Interviewer: The target is a ChrR-like cupin domain-containing protein from Cyanophyceae: MIYKDIFKQGYDYQALAWSPFREGVEIHKLYGADSGAEAALLKYEVGAKVPRHTHAGFEHIFILEGTQSDQNGTYEAGTLVINSPSTNHDVYSKDGCVVLIIWEKPVVMEN

The starting nanobody, numbered sequentially along its chain, is: QVQLVESGGGLVQPGGSLRLSCAASGFTFSEYLMSWVRQAPGEGFEWVSSISKRGRIYDGDSAKGRFTTSRDDAKNTLYLQMSNLQPEDTGVYYCATGAPTLGIGFLDSWGQGTQVTVSS

Predicted structure:
């Protein structure tokens, strides 16, 4: 599977097939592995939030468009965020964003 | 306690209709994306449909043209109106918070299910 030019400015992420994931967050799945590893694109609506969750493995977040924030700061397009195992955060996107996300293992949601 | 309780299932002939309900309690229902998911005997789970807090509906392949998802936030209730039911629609229907696009392990909460059987 080849996604040509996906990191280029002006790429049309809206033309991809989007499915629901959480309130205000849509997903375009890339792959899933038997190990539990997953990769996807996530699209956040303006003001969307993901509740606090704990990382069971490494999580890589590549900000492709817009901004995403957590308790450690605000990240603009071109930023790579790496979340180590046993860390947690909640996520917010004031103006919306598109990210490439790679999980070694599924996260554990906190209630 | 988060609780989701499905009802309205039953036995119906091919071409028939059913309306499923899901009564929600223990959380702010109006703030969540809600989903219907089903499981046929001996099969994996299949996403049926989702509805956002603002009423945007996402339909899976099985729902398109036949099933209508709605919500009544005043009653904390999610609905699935099913029409033109066929034997392949037989299964247990669950309501859930979140969507199972990466699998049911990514759902926050889900109910015990209600049985739908389509048979002549």
């Amino acid at each position: 599977m080849i996604y040509k030019d996906i990191f280029k400015q002006g790429y049309d992420y809206q033309a991809l097939a989007w499915s629901p994931f959480r309130e205000g967050v849509e997903i375009h799945k890339l792959y899933g592995a038997d190990s539990g590893a997953e990769a996807a694109l996530l699209k956040y609506e303006v003001g969307a939030k993901v509740p606090r969750h704990t990382h069971a493995g490494f999580e890589h977040i590549f900000i492709l468009e817009g901004t995403q924030s957590d308790q450690n700061g605000t990240y603009e397009a071109g930023t790579l965020v790496i979340n180590s195992p046993s860390t947690n955060h909640d996520v917010y996107s004031k103006d919306g964003c598109v990210v490439l996300i790679i999980w070694e293992k599924p996260v554990v949601m906190e209630n | 306690q988060v609780q989701l309780v499905e009802s309205g299932g039953g036995l119906v002939q091919p071409g028939g209709s059913l309306r499923l309900s899901c009564a929600a309690s223990g959380f702010t229902f109006s703030e969540y994306l809600m989903s219907w998911v089903r499981q046929a005997p001996g099969e994996g789970f299949e996403w049926v449909s989702s509805i956002s807090k603002r009423g945007r509906i996402y339909d899976g392949d099985s729902a398109k043209g036949r099933f209508t998802t709605s919500r009544d936030d005043a009653k904390n209730t999610l609905y699935l109106q099913m029409s033109n039911l066929q034997p392949e629609d037989t299964g247990v229907y669950y309501c859930a918070t979140g969507a199972p696009t990466l699998g049911i392990g990514f759902l926050d909460s889900w109910g015990q299910g209600t049985q739908v059987t389509v048979s002549s």

Designer: Every structure here is computed, and the effect of each sequence change is inferred from those predictions, not measured.

Interviewer: What happens with Y58W in the binder's CDR2 and T101I in its CDR3?

Designer: Y58 rests against the target's P20 and E26, hydrogen-bonding to E26, while T101 touches target I27 and hydrogen-bonds to the backbone of P20. Together the substitutions are predicted to boost binding, and both are kept. W58 still covers P20 and E26, and I101 meets target S19 and I27. Both hydrogen bonds disappear in this model, so added nonpolar surface may compensate, though neither substitution can be credited alone.

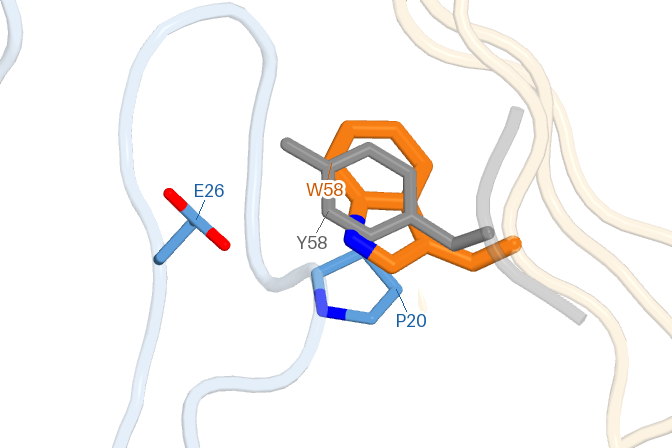
Y58W beside target P20 and E26, with the old side chain gray, the new one orange and target residues blue. In every panel, a dashed line is a polar contact in that particular model; a bond that most other predictions lack is treated as absent in the text.

Interviewer: What about L33V in CDR1 with G105Y in CDR3?

Designer: L33 lies against the target's R22 and E23, with a backbone hydrogen bond to E23. G105 only grazes target P106 and V107. This variant is predicted to diminish binding sharply, and no reliable bound arrangement emerges. Valine's shorter reach or tyrosine's bulk could be responsible.

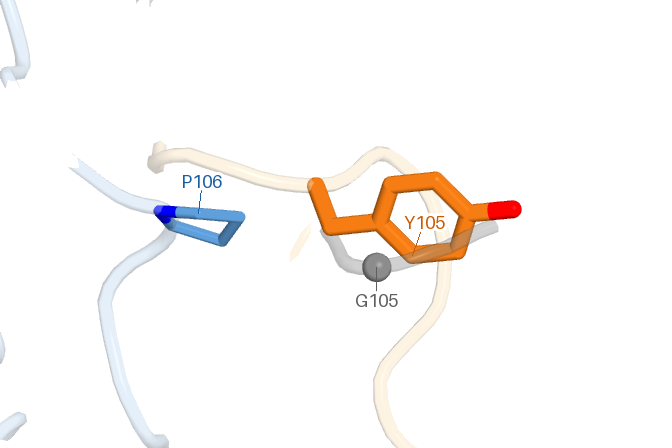
G105Y near target P106, overlaid on the earlier design's pose.

Interviewer: And A99L, in CDR3?

Designer: A99 sits against the target's P20 and F21, sharing a backbone hydrogen bond with F21. Leucine is predicted to diminish binding greatly, leaving the nanobody without a convincing placement. With the backbones so close, there is probably no room for its branched side chain.

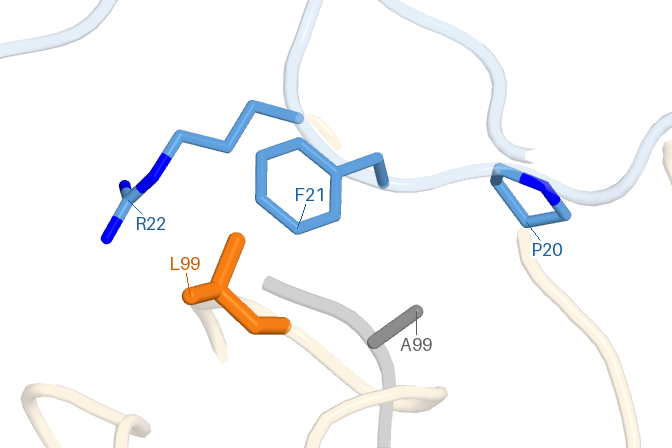
A99L with target P20, F21 and R22.

Interviewer: How does L33H fare?

Designer: It replaces the leucine lying along target R22 and E23. The prediction is for much diminished binding, with no trustworthy pose. A flat, polar ring may be a poor substitute for leucine against the hydrocarbon stretches of those charged side chains.

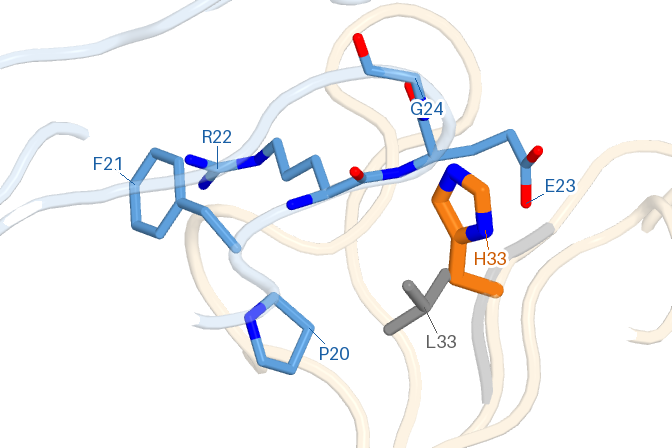
L33H near target P20 through G24, overlaid on the earlier design's pose.

Interviewer: What if that position takes isoleucine, L33I?

Designer: Again the leucine beside target R22 and E23 goes, and the change is predicted to diminish binding. I33 keeps both contacts and the backbone hydrogen bond, but the binder's L102 loses touch with target F21. Branching nearer the backbone may shift the fit, suggesting that shape matters here as well as hydrophobicity.

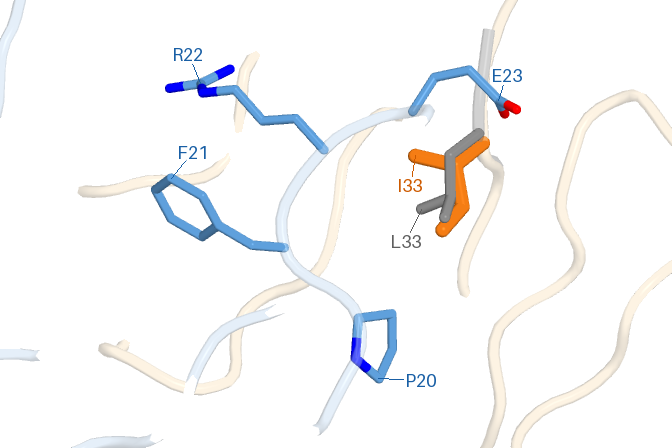
L33I beside target P20, F21, R22 and E23.

Interviewer: What comes of Y32G in CDR1 together with G105H?

Designer: Both are peripheral: Y32 brushes the target's E23, and G105 its P106 and V107. Predicted binding is essentially unchanged, so neither is kept. G32 remains marginal, H105 leans on target P106, and the binder's L33 gains target P20. The substitutions may each matter little, or they may cancel.

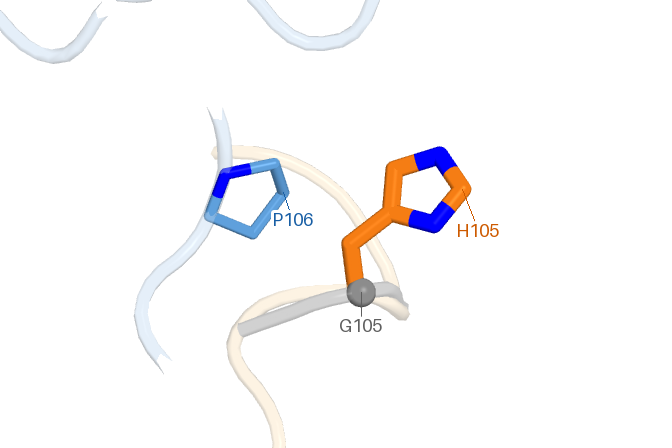
G105H next to target P106.

Interviewer: And S50N, in CDR2?

Designer: S50 sits against the target's P20, as do the binder's W58 and framework W47. Asparagine is predicted to diminish binding severely, and the complex cannot be placed with confidence. A larger polar group probably crowds the space around that proline.

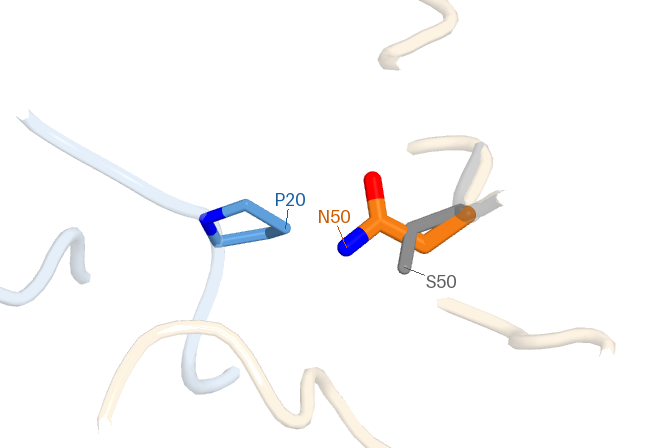
S50N near target P20, overlaid on the earlier design's pose.

Interviewer: What does G105S do by itself?

Designer: The glycine makes only glancing contact with target P106 and V107. Serine is predicted to boost binding and joins the best design so far. It hardly touches those residues either, but the binder's L33 gains target P20 and its F106 gains target V107. The benefit seems indirect, perhaps because serine makes CDR3 less flexible.

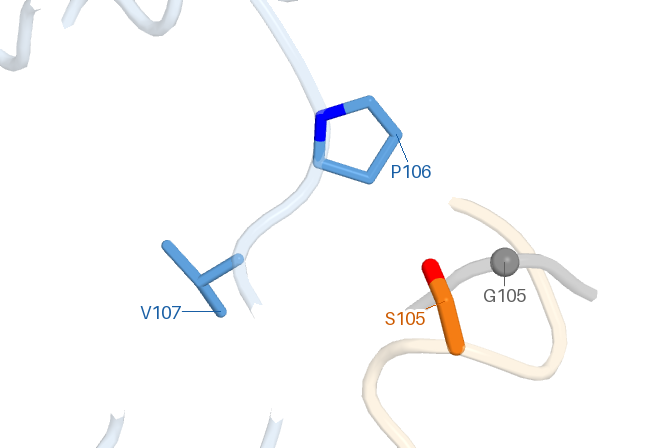
G105S near target P106 and V107.

Interviewer: How about I101Y with F106L, both in CDR3?

Designer: I101 contacts the target's S19 and I27. F106 nestles among target F21, W103, P106 and V107, with a backbone hydrogen bond to R22. The pair is predicted to diminish binding. Y101 retains only I27, and L106 makes no lasting contact. The binder's A99 gains a backbone hydrogen bond to target R22, but its L102 loses F21. Losing the ring at 106 is a plausible cause, although the tyrosine may contribute.

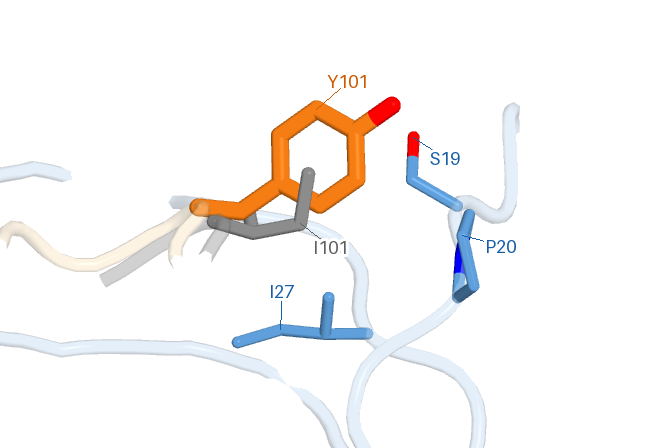
I101Y with target S19, P20 and I27.

Interviewer: And F106W?

Designer: That enlarges the ring facing target F21, W103, P106 and V107. A boost in binding is predicted, so it carries forward. W106 keeps the same partners and the backbone hydrogen bond to R22. The broader ring probably covers this nonpolar patch more fully.

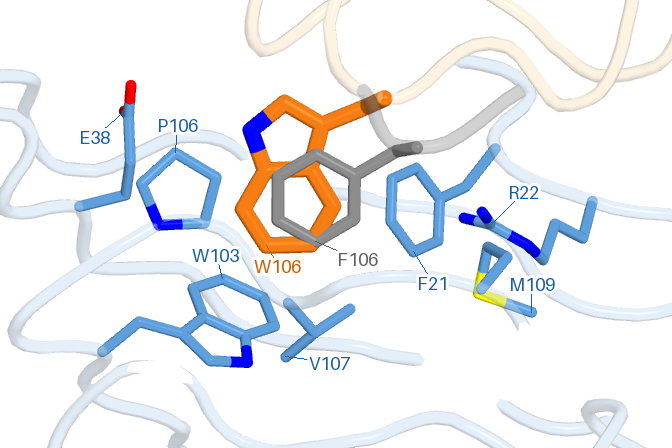
F106W among target F21, R22, E38, W103, P106, V107 and M109.

Interviewer: What happens with L102H, also in CDR3?

Designer: L102 now reaches the target's F21, I27, K29, E38 and W103. Histidine there is predicted to diminish binding. The pose shifts, H102 holds only I27, and the binder's I101 comes away from target S19 and I27. This largely nonpolar hollow seems to suit leucine better than a polar ring.

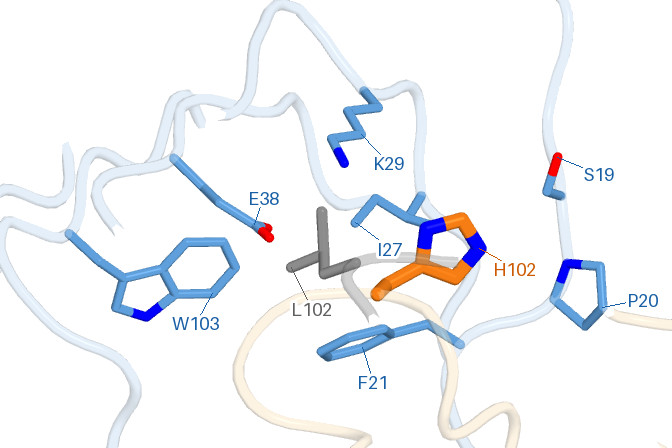
L102H with target S19, P20, F21, I27, K29, E38 and W103.

Interviewer: What about A99P?

Designer: It replaces the alanine that touches target P20 and F21 and hydrogen-bonds to F21's backbone. Proline is predicted to boost binding, and this becomes the best design so far. P99 contacts target F21 and R22, the binder's P100 settles against P20 and F21, and W106 gains target E38. The backbone hydrogen bonds from binder positions 99 and 106 go, as do L102's contacts with target E38 and W103. Compact and rigid, proline may hold the loop in a favorable shape without the bulk of leucine.

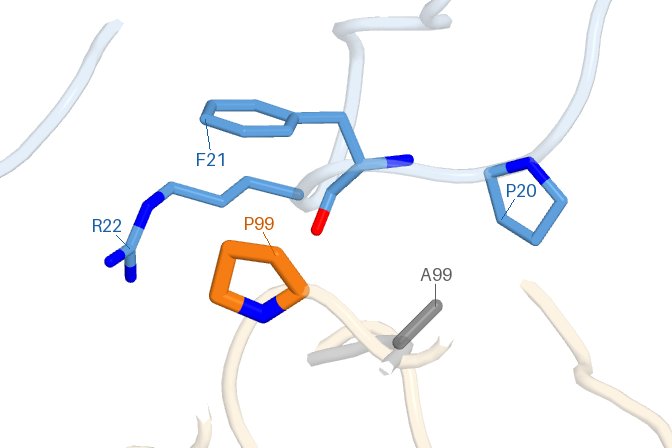
A99P beside target P20, F21 and R22.

Interviewer: And S50V?

Designer: Here the serine against target P20 becomes nonpolar, which is predicted to diminish binding. V50 still touches P20, but the binder's L33 and W47 no longer do, and W58 loses target S19. Valine may act as a wedge, consistent with asparagine also being too large.

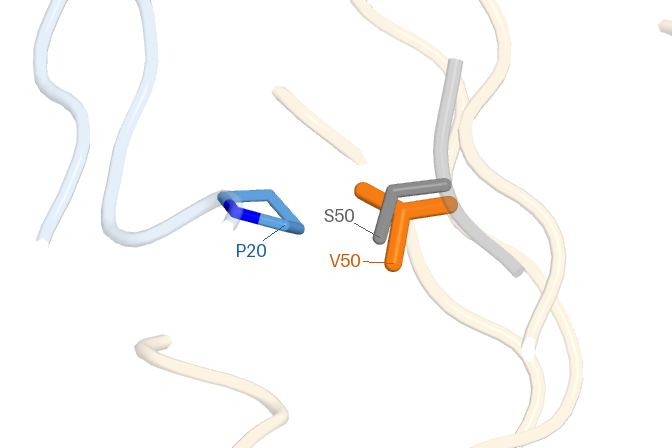
V50 replacing S50 next to target P20.

Interviewer: What is the effect of G98F, in CDR3?

Designer: G98 just skims the target's F21 and R22. With phenylalanine, predicted binding is greatly diminished. F98 does contact both, and the binder's L102 regains target E38 and W103. However, P99 loses target R22, P100 loses P20 and W58 loses S19. The ring may push its neighbors out of place, or the loop may need glycine's backbone freedom.

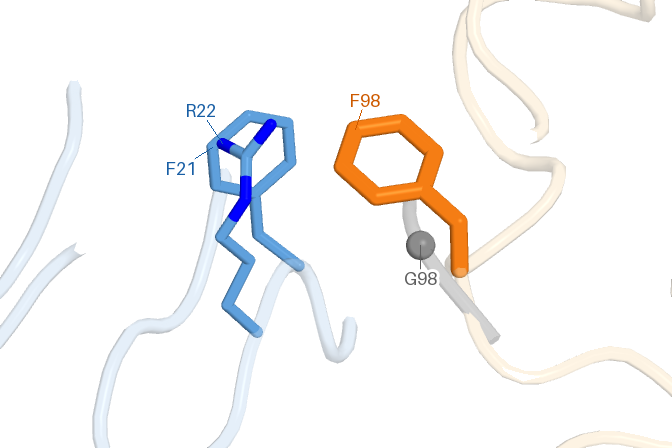
G98F with target F21 and R22.

Interviewer: And L102G?

Designer: This removes the side chain resting on target F21, I27 and K29, and it is predicted to diminish binding. G102 has no stable contact, and the binder's I101 loses target S19. Leucine apparently fills the hollow and supports its neighbor.

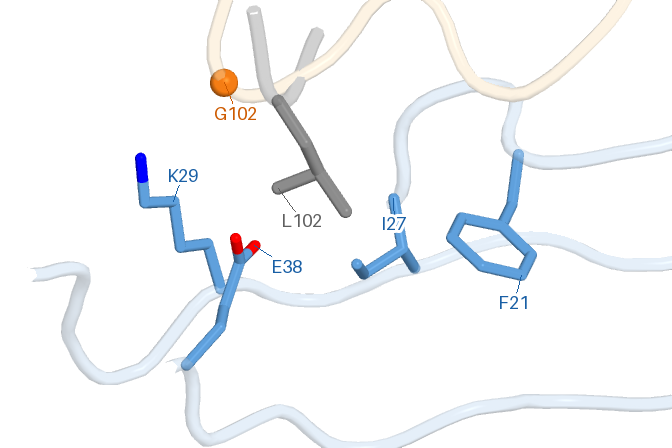
L102G with target F21, I27, K29 and E38.

Interviewer: What about S50G combined with L102W?

Designer: S50 touches target P20, and L102 touches target F21, I27 and K29. The combination is predicted to diminish binding drastically, with no dependable pose. Tryptophan might overfill the hollow, or glycine might loosen the fit around P20, and this variant cannot distinguish the two.

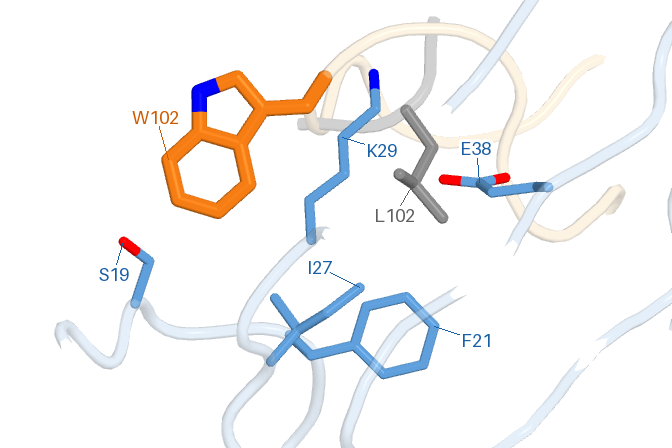
L102W with target S19, F21, I27, K29 and E38.

Interviewer: Which design comes out best overall?

Designer: The one carrying Y58W, A99P, T101I, G105S and F106W. Together they are predicted to boost binding greatly over the start, with a confidently modelled interface. Its sequence is: QVQLVESGGGLVQPGGSLRLSCAASGFTFSEYLMSWVRQAPGEGFEWVSSISKRGRIWDGDSAKGRFTTSRDDAKNTLYLQMSNLQPEDTGVYYCATGPPILGISWLDSWGQGTQVTVSS

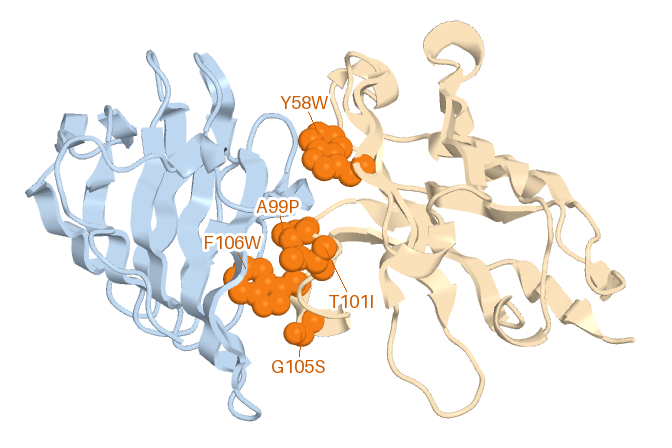
The final complex, with the target pale blue, the binder pale orange and side chains that differ from the start as orange spheres.

Interviewer: So what does this target want from a binder?

Designer: The predictions favor a close, mostly nonpolar fit around the target's S19 to E23. Target P20 is surrounded by the binder's L33, W47, S50, W58 and P100, with leucine preferred at 33 and a small serine at 50. In CDR3 they favor glycine at 98, proline at 99, serine at 105, leucine at 102 against target F21, I27 and K29, and a large aromatic at 106 against target W103 and P106. W58 and I101 are supported only as a pair.

Polar contacts complete the final model, though the binder's charged residues go untested: its R54, R56 and D108 form salt bridges with target E45, E26 and R22 respectively. Binder L33 and K53 make backbone hydrogen bonds to target E23, and W58 hydrogen-bonds to E26.

The predictions argue against extra bulk at binder positions 50 and 98, leucine at 99, histidine at 33 or 102, and stripping the side chain from 102. A new contact appears to be worth little if it displaces those around it.